# A nanobody against ribosomal protein uS10

The surface covered here, on small ribosomal subunit protein uS10, is made of helix, strand and the loops nearby. The binder is a nanobody, whose variable loops are called CDR1, CDR2 and CDR3. Every structure and every verdict on binding below comes from computation, with no experiment behind it.

Target sequence: MQNQRIRIRLKAFDHRLIDQSTSEIVETAKRTGAQVRGPIPLPTRKERFTILISPHVNKDARDQYEIRTHKRLVDIVKPTEKTVDALMRLDLAAGVDVQISLG

Starting nanobody: QVQLQESGGGLVQAGGSLRLSCAASGNVSNLHTGGWYRQAPGKEREFVAGILGDYPSAADSVKGRFTISRDNAKNTVYLQMNSLKPEDTAVYYCAALDNRTFVTYWGQGTQVTVSS

Predicted structure:
Amino acid sequence: MQNQRIRIRLKAFDHRLIDQSTSEIVETAKRTGAQVRGPIPLPTRKERFTILISPHVNKDARDQYEIRTHKRLVDIVKPTEKTVDALMRLDLAAGVDVQISLG
Amino acid sequence: QVQLQESGGGLVQAGGSLRLSCAASGNVSNLHTGGWYRQAPGKEREFVAGILGDYPSAADSVKGRFTISRDNAKNTVYLQMNSLKPEDTAVYYCAALDNRTFVTYWGQGTQVTVSS
């Protein structure tokens, strides 16, 4: 209870969106008097898949696509009442998956 | 996707008590942060109390009088309001933050009226 922290994991396909959202969280927490550790980039997840461009089975015209999932970790240490209010009001851009846990 | 339903509001005399409940339904598996806000006529919606995991907090104006708690088995957040004052008259809204998507859901509000 006394040493609780808010751990925030962010995932996004667009590195610009994740960095923007991470910055908003960090700045918001700092304004409320909380201590912030990070952001820490985590290993990028890569997934590859093939899409057939032509419906013909024997066509060699194929595209390979790679989806990259960027990840960031932010710890908010010593959250205050203002921190809880600020996080409840924060409006992040779509396309960023945010997971919050308490430790 | 998540629906919040407040209950427990009403009319009460100054010095009295009310207990507000906020029941969550739908995809509730990641609702670990909850809160209560209020809005009096002509004023901005203000923070009343919040609970982050097991860490409760309350605004200075209600500290010592209002207590927030949560029953995880029922997916319900409570606000116990004691020693009520006419200044506490407002529409009370519950809020829940989905800790995975960072989306905040809001209830429709419940009226609390404190008569002098």

Numbering runs sequentially along each chain, without an antibody numbering scheme. Each candidate makes one or more swaps in the working design, the best nanobody so far.

## The loops facing the target's helix and strand

The first candidate combines V28T in CDR1, S57T in CDR2 and R100S in CDR3. The starting nanobody has no reliable placement, so the old residues have no contacts to describe. The candidate is predicted to bind better and becomes the working design. Binder T57 rests against target E81, S100 forms a backbone-to-backbone hydrogen bond with target V98, and T28 finds no lasting partner. Backbone pairing may help position CDR3, but no swap can be credited alone.

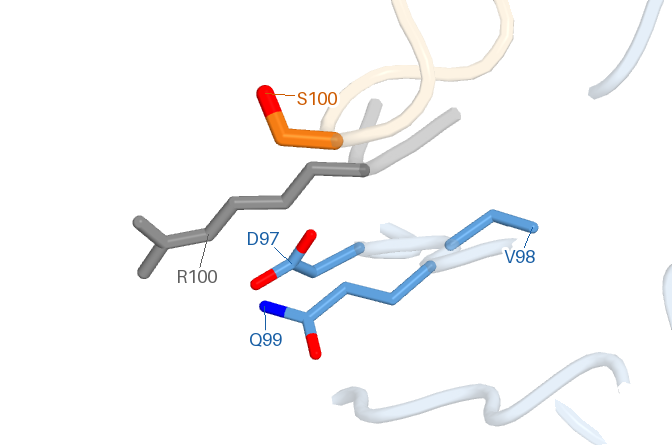
R100S beside target D97, V98 and Q99, with the old side chain gray, the new one orange and target residues blue. Dashes in these pictures mark polar contacts in a single prediction; the text follows the consensus of the predictions, so the two can differ.

L97D and T101R bring charges into CDR3, where L97 lies against target M88 and T101 grazes target V96. The modelled interface deteriorates sharply, and the swaps are dropped. No convincing pose remains. Burying aspartate beside a greasy methionine would be costly, though the arginine may also contribute.

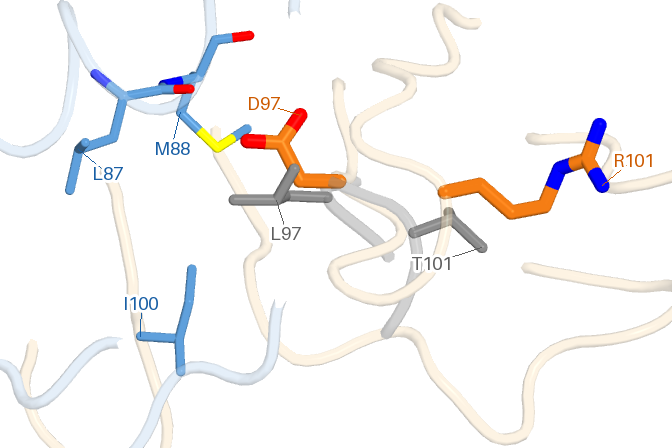
L97D and T101R, overlaid on the earlier pose near target L87, M88 and I100.

G35I, T57Y and A95V enlarge a residue in each loop. Binder G35 and A95 just reach target M88, while T57 meets target E81. This candidate ranks far worse and is set aside. It cannot be placed with confidence, perhaps because at least one site lacks room.

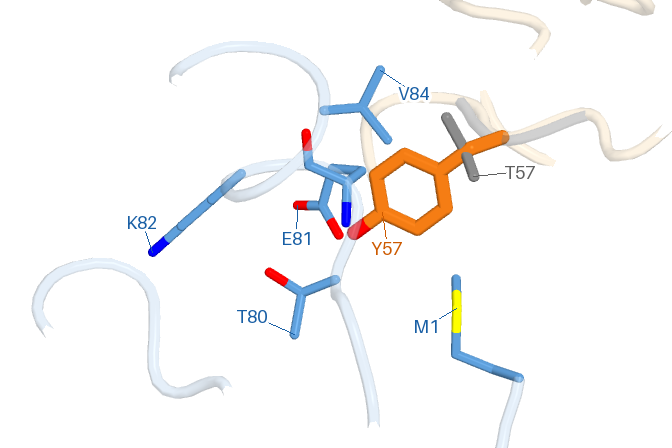
T57Y, overlaid on the earlier pose near target T80, E81 and V84.

T57R alone replaces the threonine against target E81. Predicted affinity falls steeply, so T57 stays. Arginine beside glutamate might suggest a salt bridge, yet no dependable pose emerges. The long side chain probably fits poorly here, whatever its charge offers.

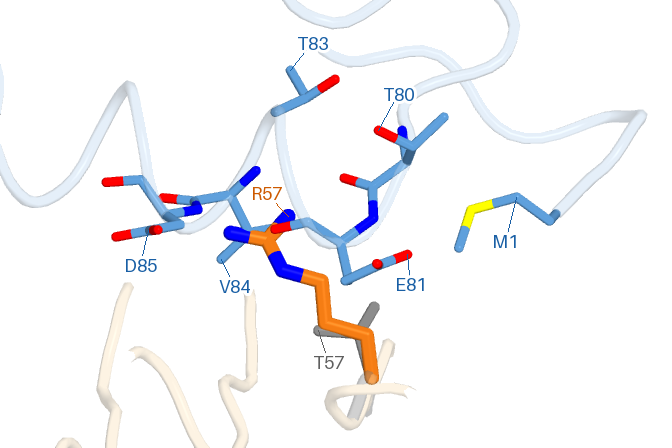
T57R, overlaid on the earlier pose near target E81, V84 and D85.

## The target's N-terminus and hydrophobic patch

The next candidate carries Y55W, N99Y and F102I. Binder Y55 contacts target M1 and Q4, hydrogen bonding to the M1 backbone. Binder N99 hydrogen bonds to the backbone of target Q99 and I100, and F102 nestles among target L87, L90, L92, V98 and I100. The set is predicted to be very harmful and is discarded. With the pose uncertain, the cause is too, but isoleucine may underfill the space phenylalanine occupied.

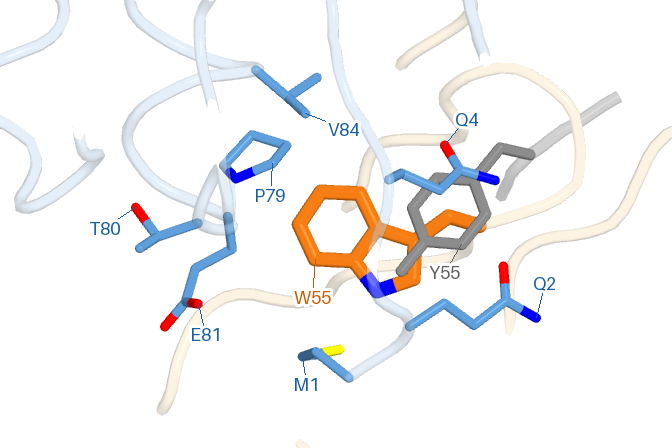
Y55W with target M1, Q2, Q4 and E81.

A59G removes a methyl group from a CDR2 residue that brushes target E81. The swap is predicted to be harmless, but with no gain, A59 is kept. Glycine brushes E81 too, suggesting that the methyl matters little. Elsewhere, binder Y55 loses its packing with target M1, and S100 its bond to target V98.

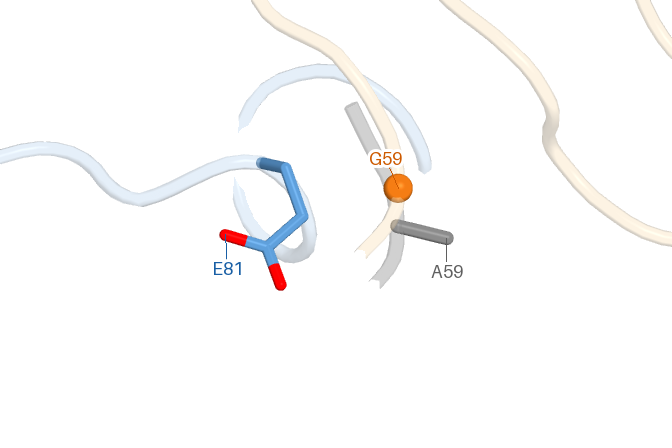
A59G beside target E81.

T33I and F102W come together. Binder T33 leans on target M88, and F102 occupies the hydrophobic patch around target L87 and V98. The modelled interface improves, and both swaps are carried forward. W102 keeps the phenylalanine's partners, reaches target I8 and I25, and hydrogen bonds to the backbone of target L87 and L90. I33 only skims target V84, M88 and I100. Binder L52 gains target P79, while the S100 bond to target V98 is lost. Tryptophan's larger ring and NH donor offer a plausible explanation, although its effect is not isolated.

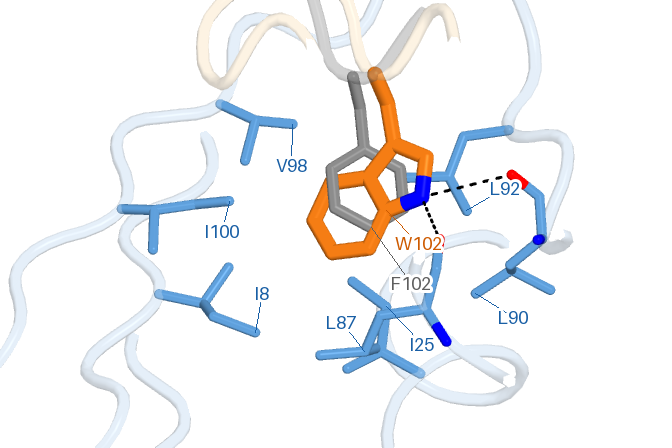
F102W among target I8, I25, L87, L90, L92, V98 and I100.

## Along the target's C-terminal strand

Y55G, P56T and N99Q follow. By now binder Y55 only grazes target Q2 and Q4, P56 has no consistent partner, and N99 lies against target I100. The candidate ranks better and takes over as the working design. Binder Q99 holds that contact and hydrogen bonds to the I100 backbone, including a main-chain pairing. G55 and T56 sit lightly by target M1, binder L52 gains target Q4, and W102 loses its bond to target L90. Better strand pairing or a more flexible CDR2 could account for the gain.

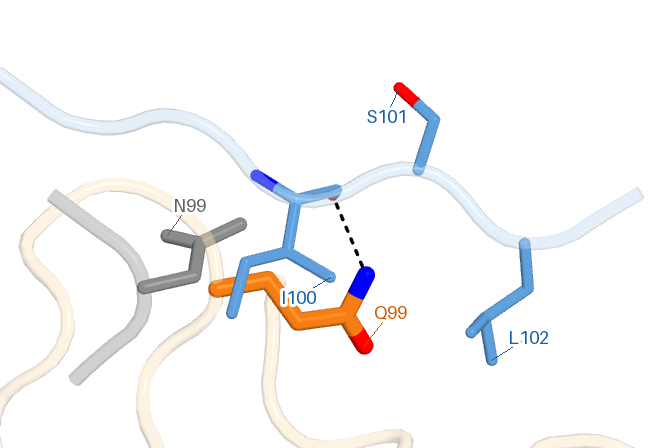
N99Q alongside target I100, S101 and L102.

S100F, T101Y and T104V all alter CDR3. Binder S100 and T101 make glancing contact with target V98, and S100 also with target Q99. T104 rests on target M88 and hydrogen bonds to its backbone. The candidate is predicted to bind much worse and is not kept. Its position is unresolved. Valine lacks threonine's hydroxyl, which may supply that bond, and the new rings may crowd the strand.

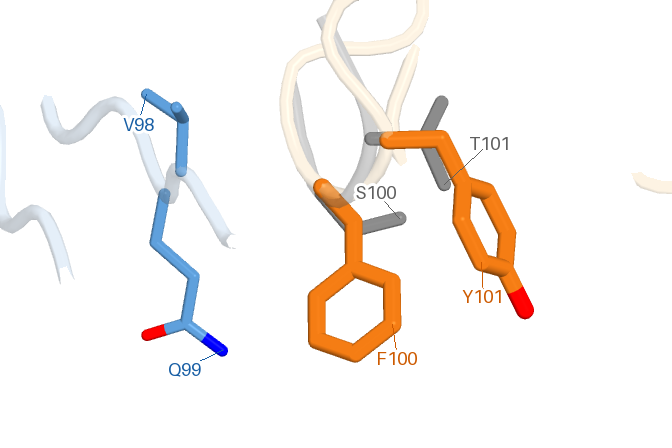
S100F and T101Y, overlaid on the earlier pose beside target V98 and Q99.

## Around target M88 and I100

A95I enlarges the alanine at the base of CDR3, on the fringe of target M88. It is predicted to be severely harmful, so alanine remains. No trustworthy pose survives. Isoleucine suits methionine chemically, which points to a shortage of space, possibly within the nanobody itself.

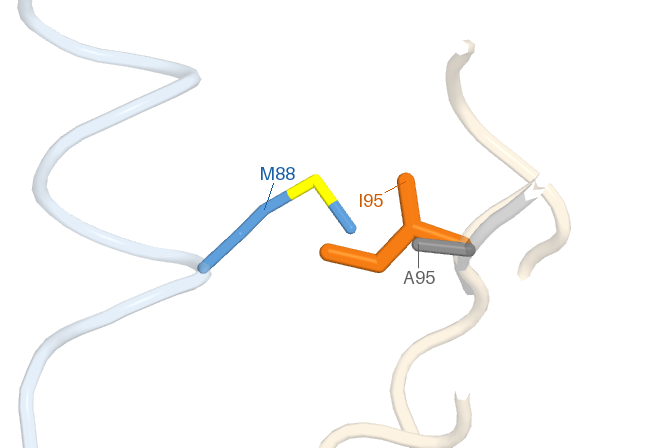
A95I, overlaid on the earlier pose beside target M88.

H32A trims a CDR1 histidine that only just reaches target L102. Predicted affinity rises, and the swap joins the working design. A32 sits against target I100. Binder I33 trades target L102 for M88, L52 trades target M1 and Q4 for I100, and T57 gains a hydrogen bond to the backbone of target E81. Removing the ring seems to let the neighbouring residues settle more snugly.

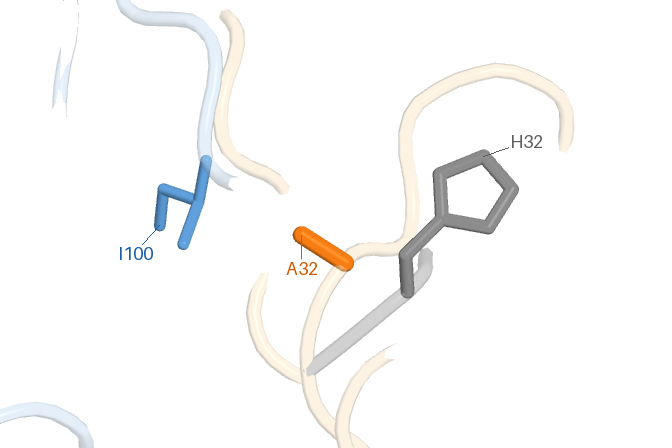
H32A near target I100, with the old binder overlaid on the new pose.

I33V, L52V and L97G shorten hydrophobic side chains. Binder I33 contacts target M88, L52 covers target I6, I100, S101 and L102, and L97 skims target L87, M88 and I100. The modelled interface deteriorates badly, and the working design stands. No clear binding mode is found, plausibly because too much nonpolar contact is removed at once.

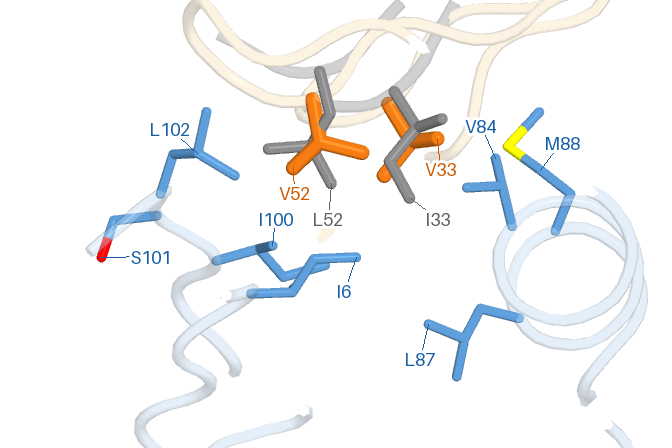
L52V and I33V with target I6, M88, I100 and L102.

## The helix face at target E81 and V84

Another candidate makes I33L, T57V and Q99D. Binder I33 lies on target M88, and T57 meets target M1, E81 and V84, bonding to the E81 backbone. Binder Q99 runs along target V98 to I100, bonding to the I100 backbone. The result ranks worse and is left behind. L33 spreads to target L87, I100 and L102, and binder Y37 gains M88. D99 keeps the I100 bond but loses V98. V57 touches target T80, E81 and V84 without a hydrogen bond. The missing hydroxyl or the new charge may outweigh the added packing.

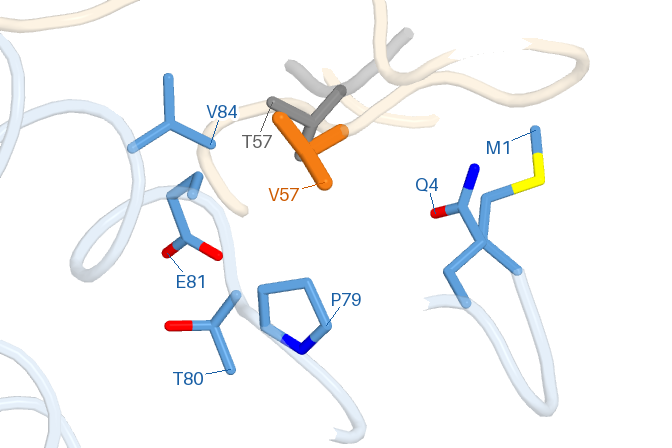
T57V near target T80, E81 and V84.

A32P, A59F and L97V change the residue against target I100, the one brushing target E81, and the one skimming target L87, M88 and I100, respectively. Predicted affinity falls a long way, and none is retained. The pose shifts. P32 still meets I100, V97 meets M88, and F59 lies across target P79, T80, E81 and V84. However, binder T57 loses its hold on E81, and L52 loses I100. The new ring may push the binder away from those contacts.

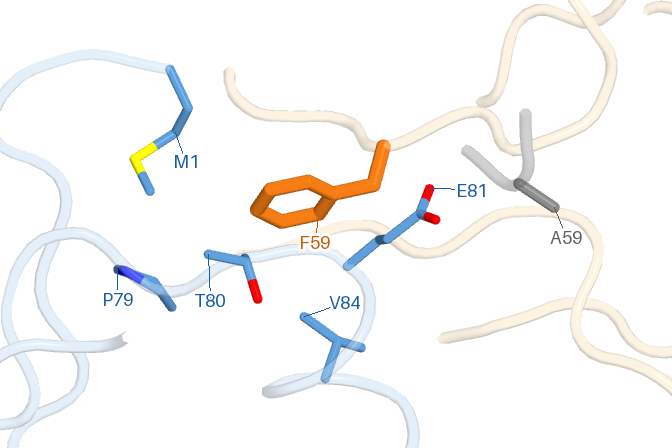
A59F near target P79, T80, E81 and V84, with the old binder overlaid on the new pose.

T57I, L97G and Q99N alter the threonine bonded to target E81, the leucine near target M88 and the glutamine bonded to target I100. This combination is predicted to bind far worse and is dropped. The model cannot settle on a pose. Losing the hydroxyl and the leucine side chain may both matter. Asparagine at 99 was compatible with earlier poses.

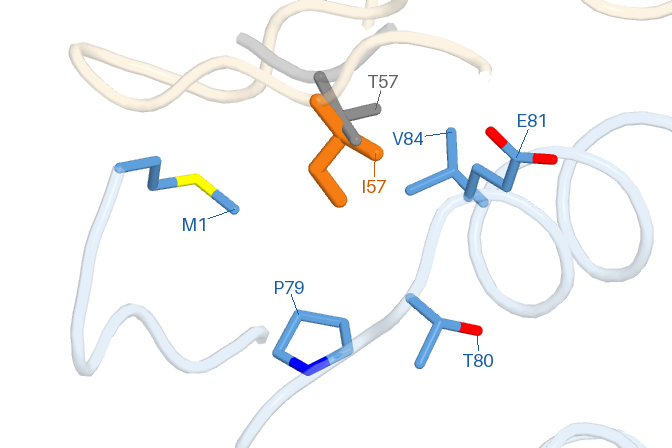
T57I, overlaid on the earlier pose near target M1, E81 and V84.

A95L puts a differently branched side chain in place of the alanine at the edge of target M88. It ranks much worse, and A95 is kept. As with isoleucine, and with valine in combination, there is no credible pose, suggesting that size matters more than branching.

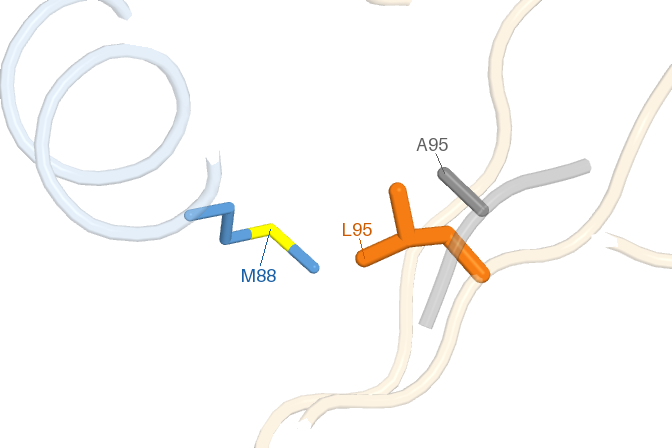
A95L, overlaid on the earlier pose beside target M88.

## The whole interface

The best design overall is the candidate that introduced H32A. It carries V28T, H32A, T33I, Y55G, P56T, S57T, N99Q, R100S and F102W, ranks far better than the start, and has a confidently predicted interface.

Final nanobody: QVQLQESGGGLVQAGGSLRLSCAASGNTSNLAIGGWYRQAPGKEREFVAGILGDGTTAADSVKGRFTISRDNAKNTVYLQMNSLKPEDTAVYYCAALDQSTWVTYWGQGTQVTVSS

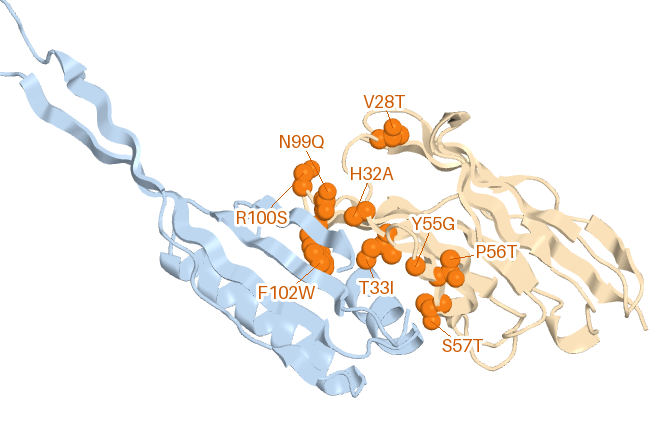
The final complex, with the target pale blue, the binder pale orange and side chains that differ from the start as orange spheres.

The predictions favor a large aromatic at binder 102, where tryptophan fills the patch of target L87, L90, L92, V98 and I100 and bonds to the L87 and L90 backbone. Around it, they favor alanine at 32 against target I100, and aliphatic I33 and L52 against target M88 and the strands, respectively. Neutral polar residues suit the exposed backbone, with binder T57 at target E81, Q99 at target I100 and T104 at target M88.

The unchanged framework also takes part. Binder Y37 hydrogen bonds to target D85, R45 makes a backbone hydrogen bond with target R89, and F47 covers target E81, V84 and D85. Binder D60 sits near the like-charged target E81, an untested possible liability.

The clearest things to avoid, by prediction, are enlarging A95, putting arginine at 57 and restoring histidine at 32. Evidence from combined swaps also argues, less firmly, against bulk at 59, charge at 97 or 99, and trimming the hydrophobic residues at 33, 52, 97 and 102.